# Side-chain replacements in a minibinder against an anti-anti-sigma factor

The target is an anti-anti-sigma regulatory factor from Actinomycetes.

Target sequence: MPADPTERSEAHAGKPALVMVLDEPLDLPALCAHLRRRLVETDAVQVICDVRRLTHPSTTTLDALARLQLTARRLGCRLWLHHPHPRLRALLELAGLSEVIPSKPP

Starting minibinder, 65 residues: MSEKKKKELEAYKELFKAQTELLFDLLEEAEKNKNTEKIEEVIEKLEKSLDKAIKGFKKLFKKLN

Folding the sequences together gives this model.
């Protein structure tokens, strides 16, 4: 078993990655504040959002995820979804947001 | 939803996808140049595009529910 990622582990060699586990409800202001605080601490250039618990996404879910991505980009990092539920993938595709909020490549 | 509405949604979706692809390309260029002012300008445009897309999608999603 390779070493599993943690909030402080790097996804790949090079720059550190920040891991966030998201659960409903998504409190966008709190998520943005948490992201900003963690990026100051770690110099991360990637944020990996574990979204396996988002099993009944709504338009509010998509709005929050997209805005979180834009907040990350303002802070110099990129957000990737990890383990998106099939419903979330389908909703992202239906709304045309799959490129705004990309999934982490394997 | 009627076939006419489905086609209108797909047309808006294609336009939004093309616009966001362009905006993300511009964002990557601004990031490479470390041009903070341009980064903010492009992100503001992305936010406005997102507002329009979510508003339109909420109307459709409400009907689907």
């Amino acid at each position: 078993m390779p070493a599993d990622p943690t909030e402080r582990s790097e996804a790949h060699a090079g720059k550190p990655a920040l891991v966030m586990v998201l659960d409903e409800p998504l409190d966008l202001p709190a998520l943005c504040a948490h992201l900003r605080r963690r990026l100051v601490e770690t110099d991360a250039v990637q944020v990996i959002c574990d979204v396996r618990r988002l099993t009944h996404p709504s338009t509010t879910t998509l709005d929050a995820l997209a805005r979180l991505q834009l907040t990350a980009r303002r802070l110099g990092c990129r957000l990737w979804l990890h383990h998106p539920h099939p419903r979330l993938r389908a909703l992202l595709e239906l709304a045309g947001l799959s490129e705004v909020i990309p999934s982490k490549p394997p | 939803m009627s076939e006419k509405k489905k086609k209108e949604l797909e047309a808006y979706k294609e336009l939004f996808k093309a616009q966001t692809e362009l905006l993300f390309d511009l964002l990557e260029e601004a990031e490479k140049n470390k041009n903070t002012e341009k980064i903010e300008e492009v992100i503001e445009k992305l936010e406005k595009s997102l507002d329009k897309a979510i508003k339109g999608f909420k109307k459709l999603f409400k009907k689907l529910n």

All structures and binding effects here were computed, not measured.

## The binder's two helices

Step 1 made the replacements I43W/I54R in helix 2, and the variant was predicted to bind far less tightly than its parent, the starting design. Ile43 had packed against the target's Arg73 and Arg74, and Ile54 against its Asp63. The variant could not be placed reliably on the target, so any harm from tryptophan's bulk could not be separated from that of arginine's charge.

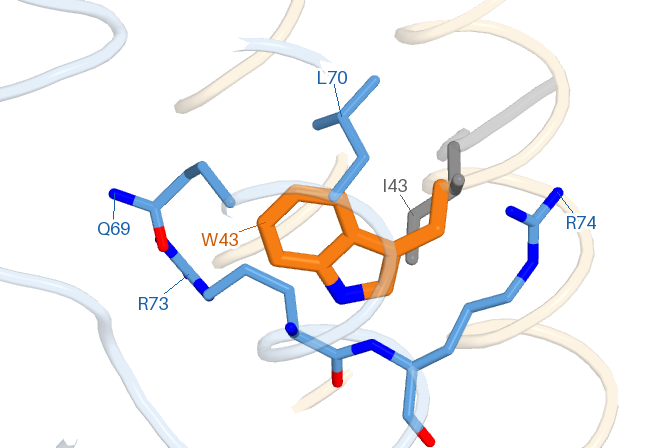
I43W overlaid on the parent's pose near target Leu70, Arg73 and Arg74, with the old side chain gray, the new one orange and target residues blue. Each close-up shows one of several predicted models, with close polar atoms joined by dashes; the text counts only contacts that most of the models share.

Step 2, K17Q/F24Y in helix 1, left predicted affinity about the same, and the parent was kept. Gln17 gave up lysine's salt bridge to the target's Glu93 and only grazed its Gly96. Tyr24 lay against the target's Arg73 and Val100, as phenylalanine had. The salt bridge seemed dispensable, unless tyrosine compensated for it.

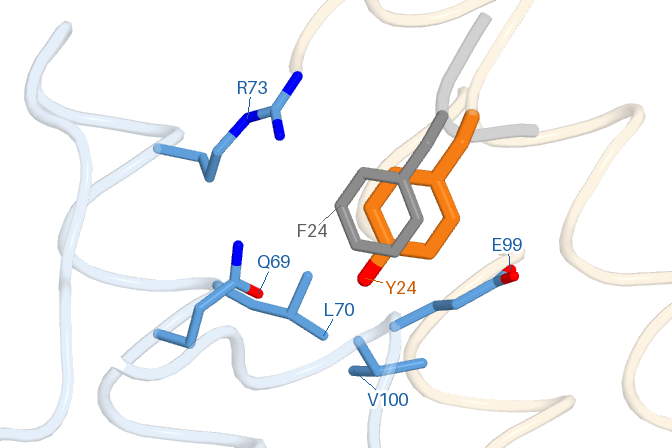
F24Y among target Leu70, Arg73 and Val100.

In step 3, L9H/K17Q produced tighter modelled binding and became the parent. Leu9, early in helix 1, had made no lasting contact, whereas His9 hydrogen-bonded to the backbone of the target's Leu94. Gln17 again lost the salt bridge and settled against the target's Gly96. Given step 2, histidine's new bond was the likelier source of the gain, though L9H was never tested alone.

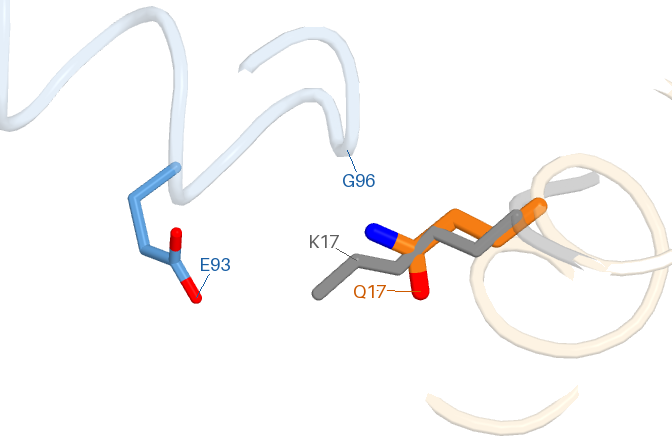
K17Q beside target Glu93 and Gly96.

With H9M/L50W in step 4, predicted recognition of the target was poorer than in the parent. Met9 touched the target's Leu94 but could not replace histidine's hydrogen bond. In helix 2, Trp50 kept leucine's packing on the target's Ala66 and Arg67, reached its Leu97 and hydrogen-bonded to its Asp63. Either the lost bond or the larger ring may have outweighed these additions.

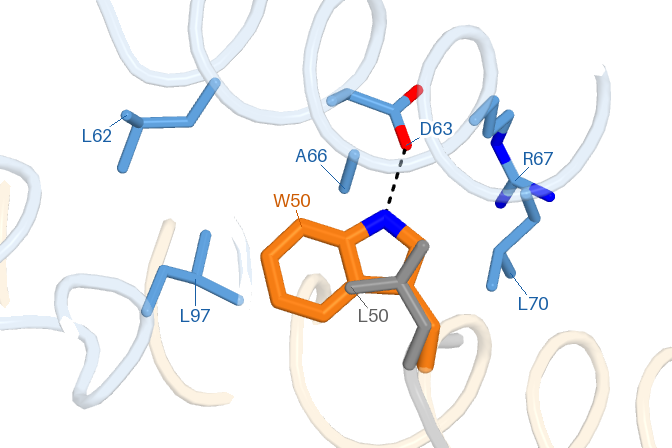
L50W among target Asp63, Ala66, Arg67 and Leu97.

## The target's arginine cluster and Gly96 loop

Step 5 introduced E31V late in helix 1, which boosted predicted affinity and was carried forward. Glu31 had formed a salt bridge with the target's Arg73, while Val31 only brushed its Arg73, Arg74 and Gly76. Elsewhere, the binder's Phe16 and Thr20 gained packing on the target's Val100, and Phe24 on its Leu70, although the binder's Glu47 lost its salt bridge to Arg74. A slightly different seating, with more nonpolar contact, may have been worth more than the exposed charge pairs.

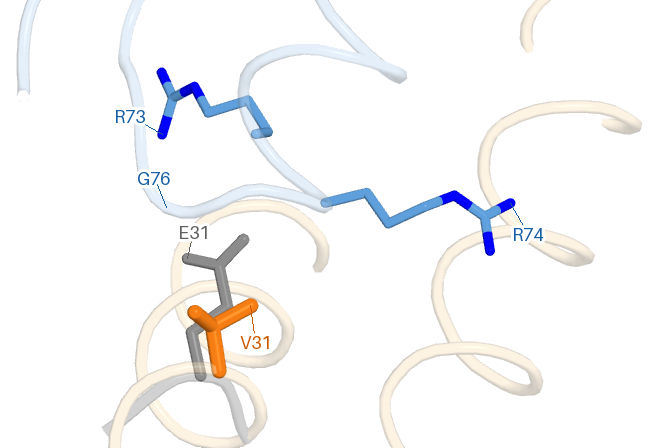
E31V near target Arg73, Arg74 and Gly76, with the old binder overlaid on the new pose.

Step 6 tried Q17N/E28I in helix 1, a variant expected to bind far less tightly than the parent. Gln17 had lain lightly against the target's Gly96 and Glu99, and Glu28 had paired with Arg78 on a target strand. No dependable pose emerged. Removing that charge pair was a plausible cause, but the shorter amide at position 17 could also have contributed.

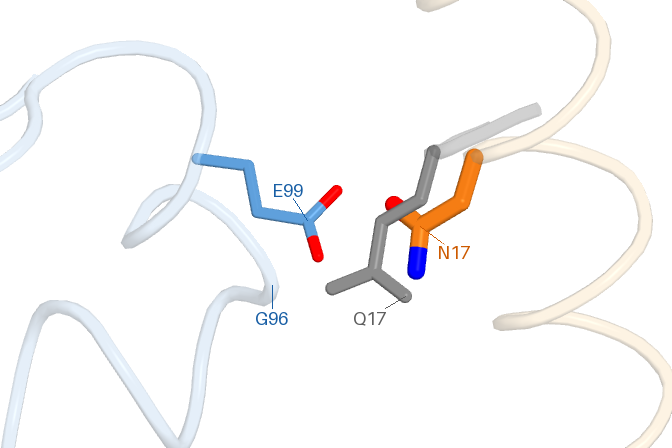
Q17N overlaid on the parent's pose near target Gly96 and Glu99.

Step 7, K13R alone, weakened predicted affinity. Lys13 in helix 1 had hydrogen-bonded to the backbone of the target's Glu93 and packed on its Gly96. Arg13 retained only the packing, and the binder's Thr20 lost contact with the target's Val100. Since the charge was unchanged, arginine's broader tip may have fitted this helix end less well.

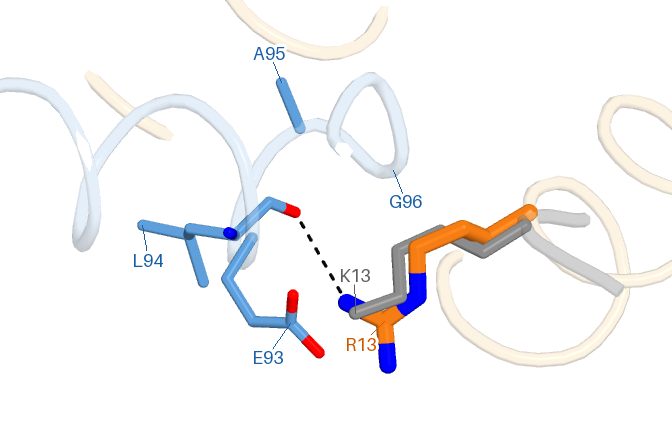
K13R beside target Glu93, Leu94, Ala95 and Gly96.

In step 8, V31A produced weaker modelled binding. Valine's light touch on the target's Arg73, Arg74 and Gly76 disappeared with alanine. This suggested that valine offered something beyond the removal of glutamate, although such faint contacts explained little.

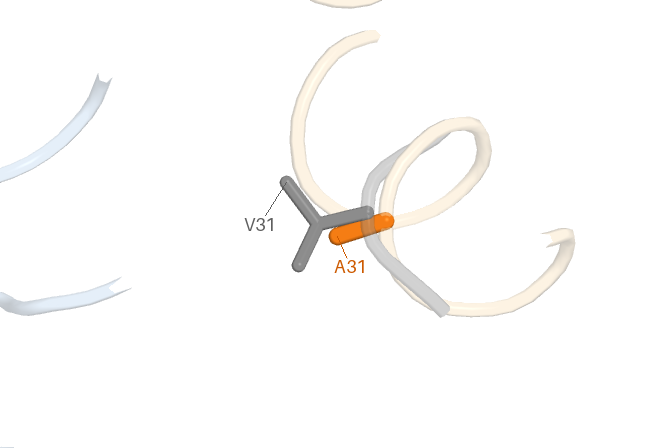
V31A, with the old binder overlaid on the new pose and no target residue close enough to draw.

## Around the target's Thr59, Asp63 and Leu94

With I54M/K58R in step 9, predicted recognition improved, and this helix 2 variant became the parent. Met54 kept isoleucine's contact with the target's Asp63 and also reached its Thr59. Arg58 packed on Thr59 as lysine had, and added a salt bridge to Asp63. The binder's Phe61 gained contact with Thr59 too, and its Asp51 no longer sat near the like charge of Asp63. Flexible packing and better charge pairing probably suited this patch, but neither replacement was isolated.

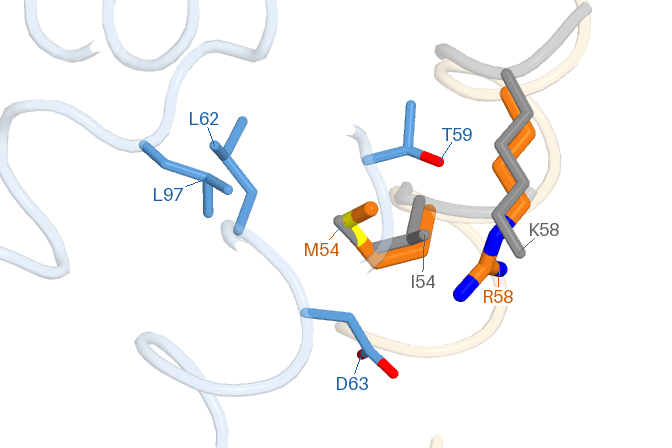
I54M and K58R near target Thr59, Leu62 and Asp63.

Step 10, Y12F/K13R in helix 1, lowered predicted affinity. Neither ring at position 12 held a contact with the target. This time Arg13 kept the backbone bond to the target's Glu93 and added a salt bridge to it, so a missing bond could not be a general explanation for arginine's results. Contacts shifted elsewhere, with the binder's Phe16 leaving the target's Val100 and Phe57 leaving its Thr59 and Leu62.

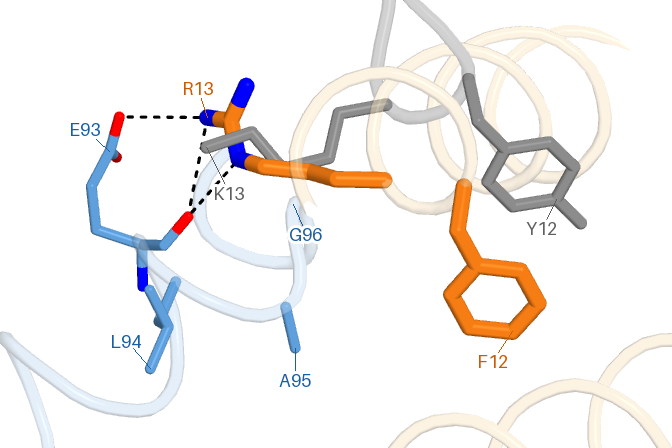
K13R and Y12F with target Glu93, Leu94 and Gly96.

The K13R/F61L variant of step 11 was expected to bind less tightly than the parent. Arg13 reproduced lysine's contacts. Late in helix 2, however, Phe61 had packed on the target's Thr59 and Leu91, which the smaller Leu61 only skimmed, and the binder's Arg58 traded its salt bridge with Asp63 for a hydrogen bond to Thr59. Looser packing may have mattered, though K13R had already been unfavorable alone.

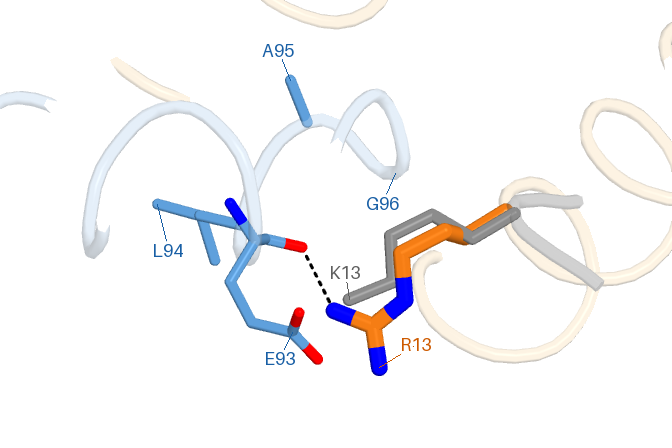
K13R next to target Glu93, Ala95 and Gly96.

Step 12, Y12F/I43A, weakened predicted affinity. Position 12 again stayed clear of the target. Ala43 still touched the target's Arg74 but offered less nonpolar surface than isoleucine. Some contacts formed elsewhere, while the binder's Phe16 lost the target's Val100 and Met54 lost its Thr59. The smaller side chain at 43 was the likelier cause.

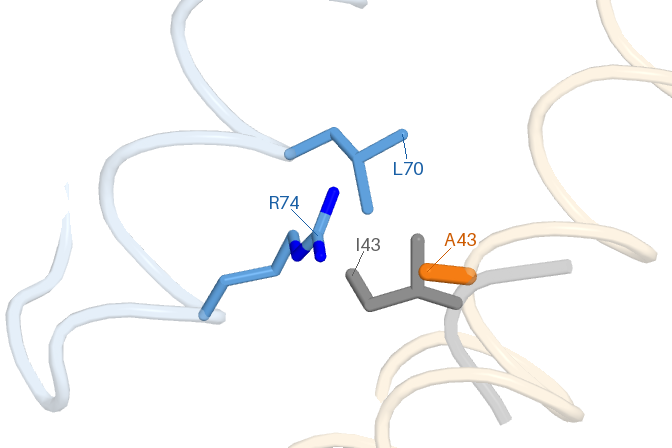
I43A near target Leu70 and Arg74.

## Polar contacts of helix 1 and the middle of helix 2

In step 13, Q17E/L46V produced weaker modelled binding. In this parent, Gln17 hydrogen-bonded to the backbone of the target's Gly96. Glu17 lost that bond and brought a negative charge near the target's Glu99. Val46, in helix 2, still packed on the target's Leu70, though with a shorter side chain. Repulsion and thinner packing could both have contributed.

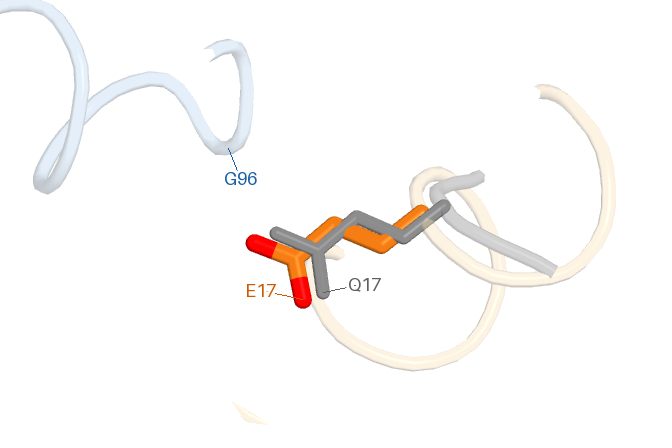
Q17E beside target Gly96.

With K13G/D51L in step 14, predicted recognition was far poorer than in the parent, and the model found no trustworthy pose. Glycine removed the side chain that had engaged the target's Glu93, Ala95 and Gly96, and it also tends to destabilize helices. Leu51, in helix 2, could not replace aspartate's salt bridge to the target's Arg67. Their separate costs remained unknown.

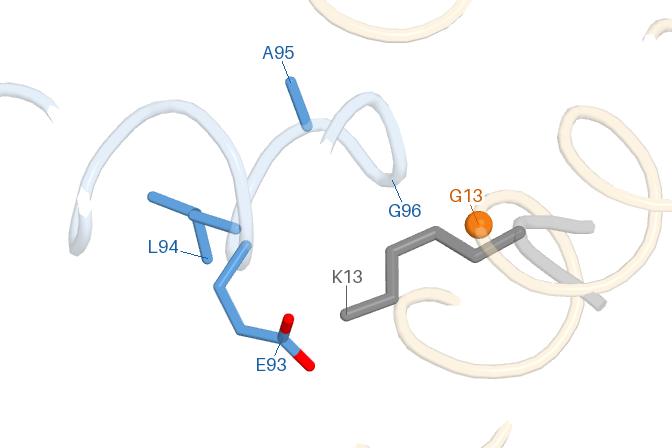
K13G overlaid on the parent's pose near target Glu93, Ala95 and Gly96.

Step 15, L50A/R58A, sharply lowered predicted affinity and left the binder's placement uncertain. Leu50 had covered the target's Ala66 and Arg67, and Arg58 had engaged its Thr59 and Asp63. Trimming both to methyl groups presumably took too much from helix 2's hold on the target helix.

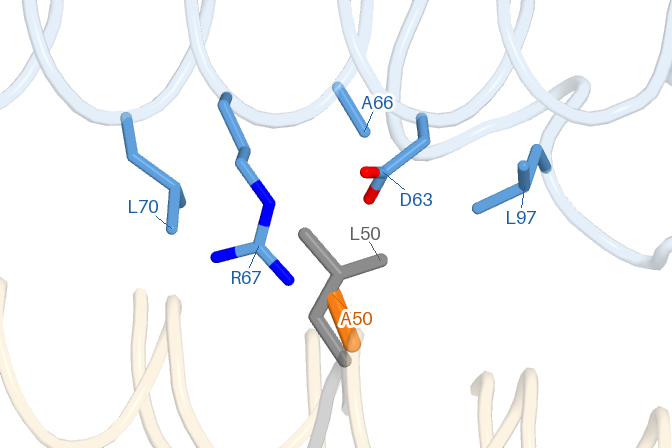
L50A overlaid on the parent's pose near target Ala66 and Arg67.

The K13L/L27F variant of step 16 was expected to bind far less tightly than the parent, with no convincing pose. Leu13 could not donate lysine's hydrogen bond to the target's Glu93 backbone. Further along helix 1, Leu27 had packed on the target's Arg73, where a rigid ring may have been hard to accommodate. Either replacement could have been responsible.

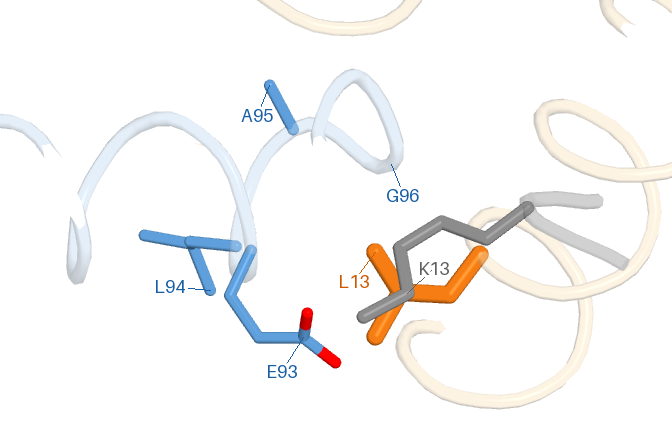
K13L overlaid on the parent's pose near target Glu93, Ala95 and Gly96.

## The interface as a whole

The best design was the step 9 variant, carrying L9H/K17Q/E31V/I54M/K58R. It had a confidently modelled interface and was predicted to bind far more tightly than the starting design.

Final sequence: MSEKKKKEHEAYKELFQAQTELLFDLLEEAVKNKNTEKIEEVIEKLEKSLDKAMKGFRKLFKKLN

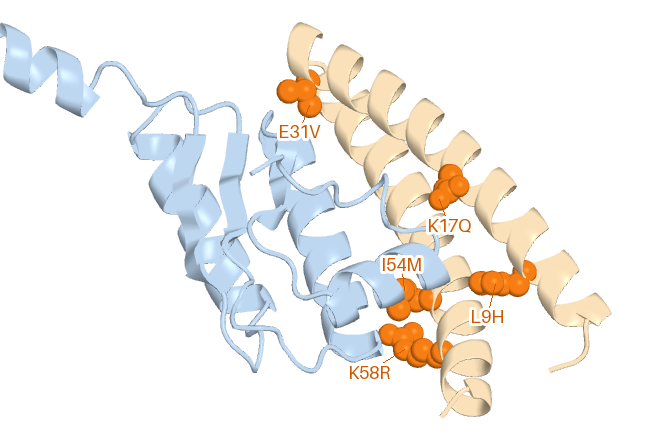
The final complex, with the target pale blue, the binder pale orange and side chains that differ from the start as orange spheres.

The predictions favored hydrogen-bond donors facing the target's backbone at Glu93, Leu94 and Gly96, supplied by the binder's Lys13, His9 and Gln17. Beside these, the binder's Phe16, Thr20 and Phe24 covered the target's Val100, while Phe57 and Phe61 lay over its Thr59 and Leu91.

Along the target helix from Thr59 to Arg74, the favored design used medium-sized nonpolar side chains: Leu27, Ile43, Leu46, Leu50 and Met54, with Val31 at the edge. Its Glu28, Glu40 and Asp51 paired with the target's Arg78, Arg74 and Arg67, and its Arg58 with the target's Asp63. Not every salt bridge was needed, as those from binder positions 17 and 31 were given up in steps that improved predicted binding.

Single replacements argued against arginine at binder position 13 and alanine at 31. Paired replacements suggested, less directly, avoiding larger rings at 27, 43 and 50, smaller side chains at 43, 46, 50 and 61, an acid at 17, and the loss of polar groups at 9, 13, 28, 51 and 58.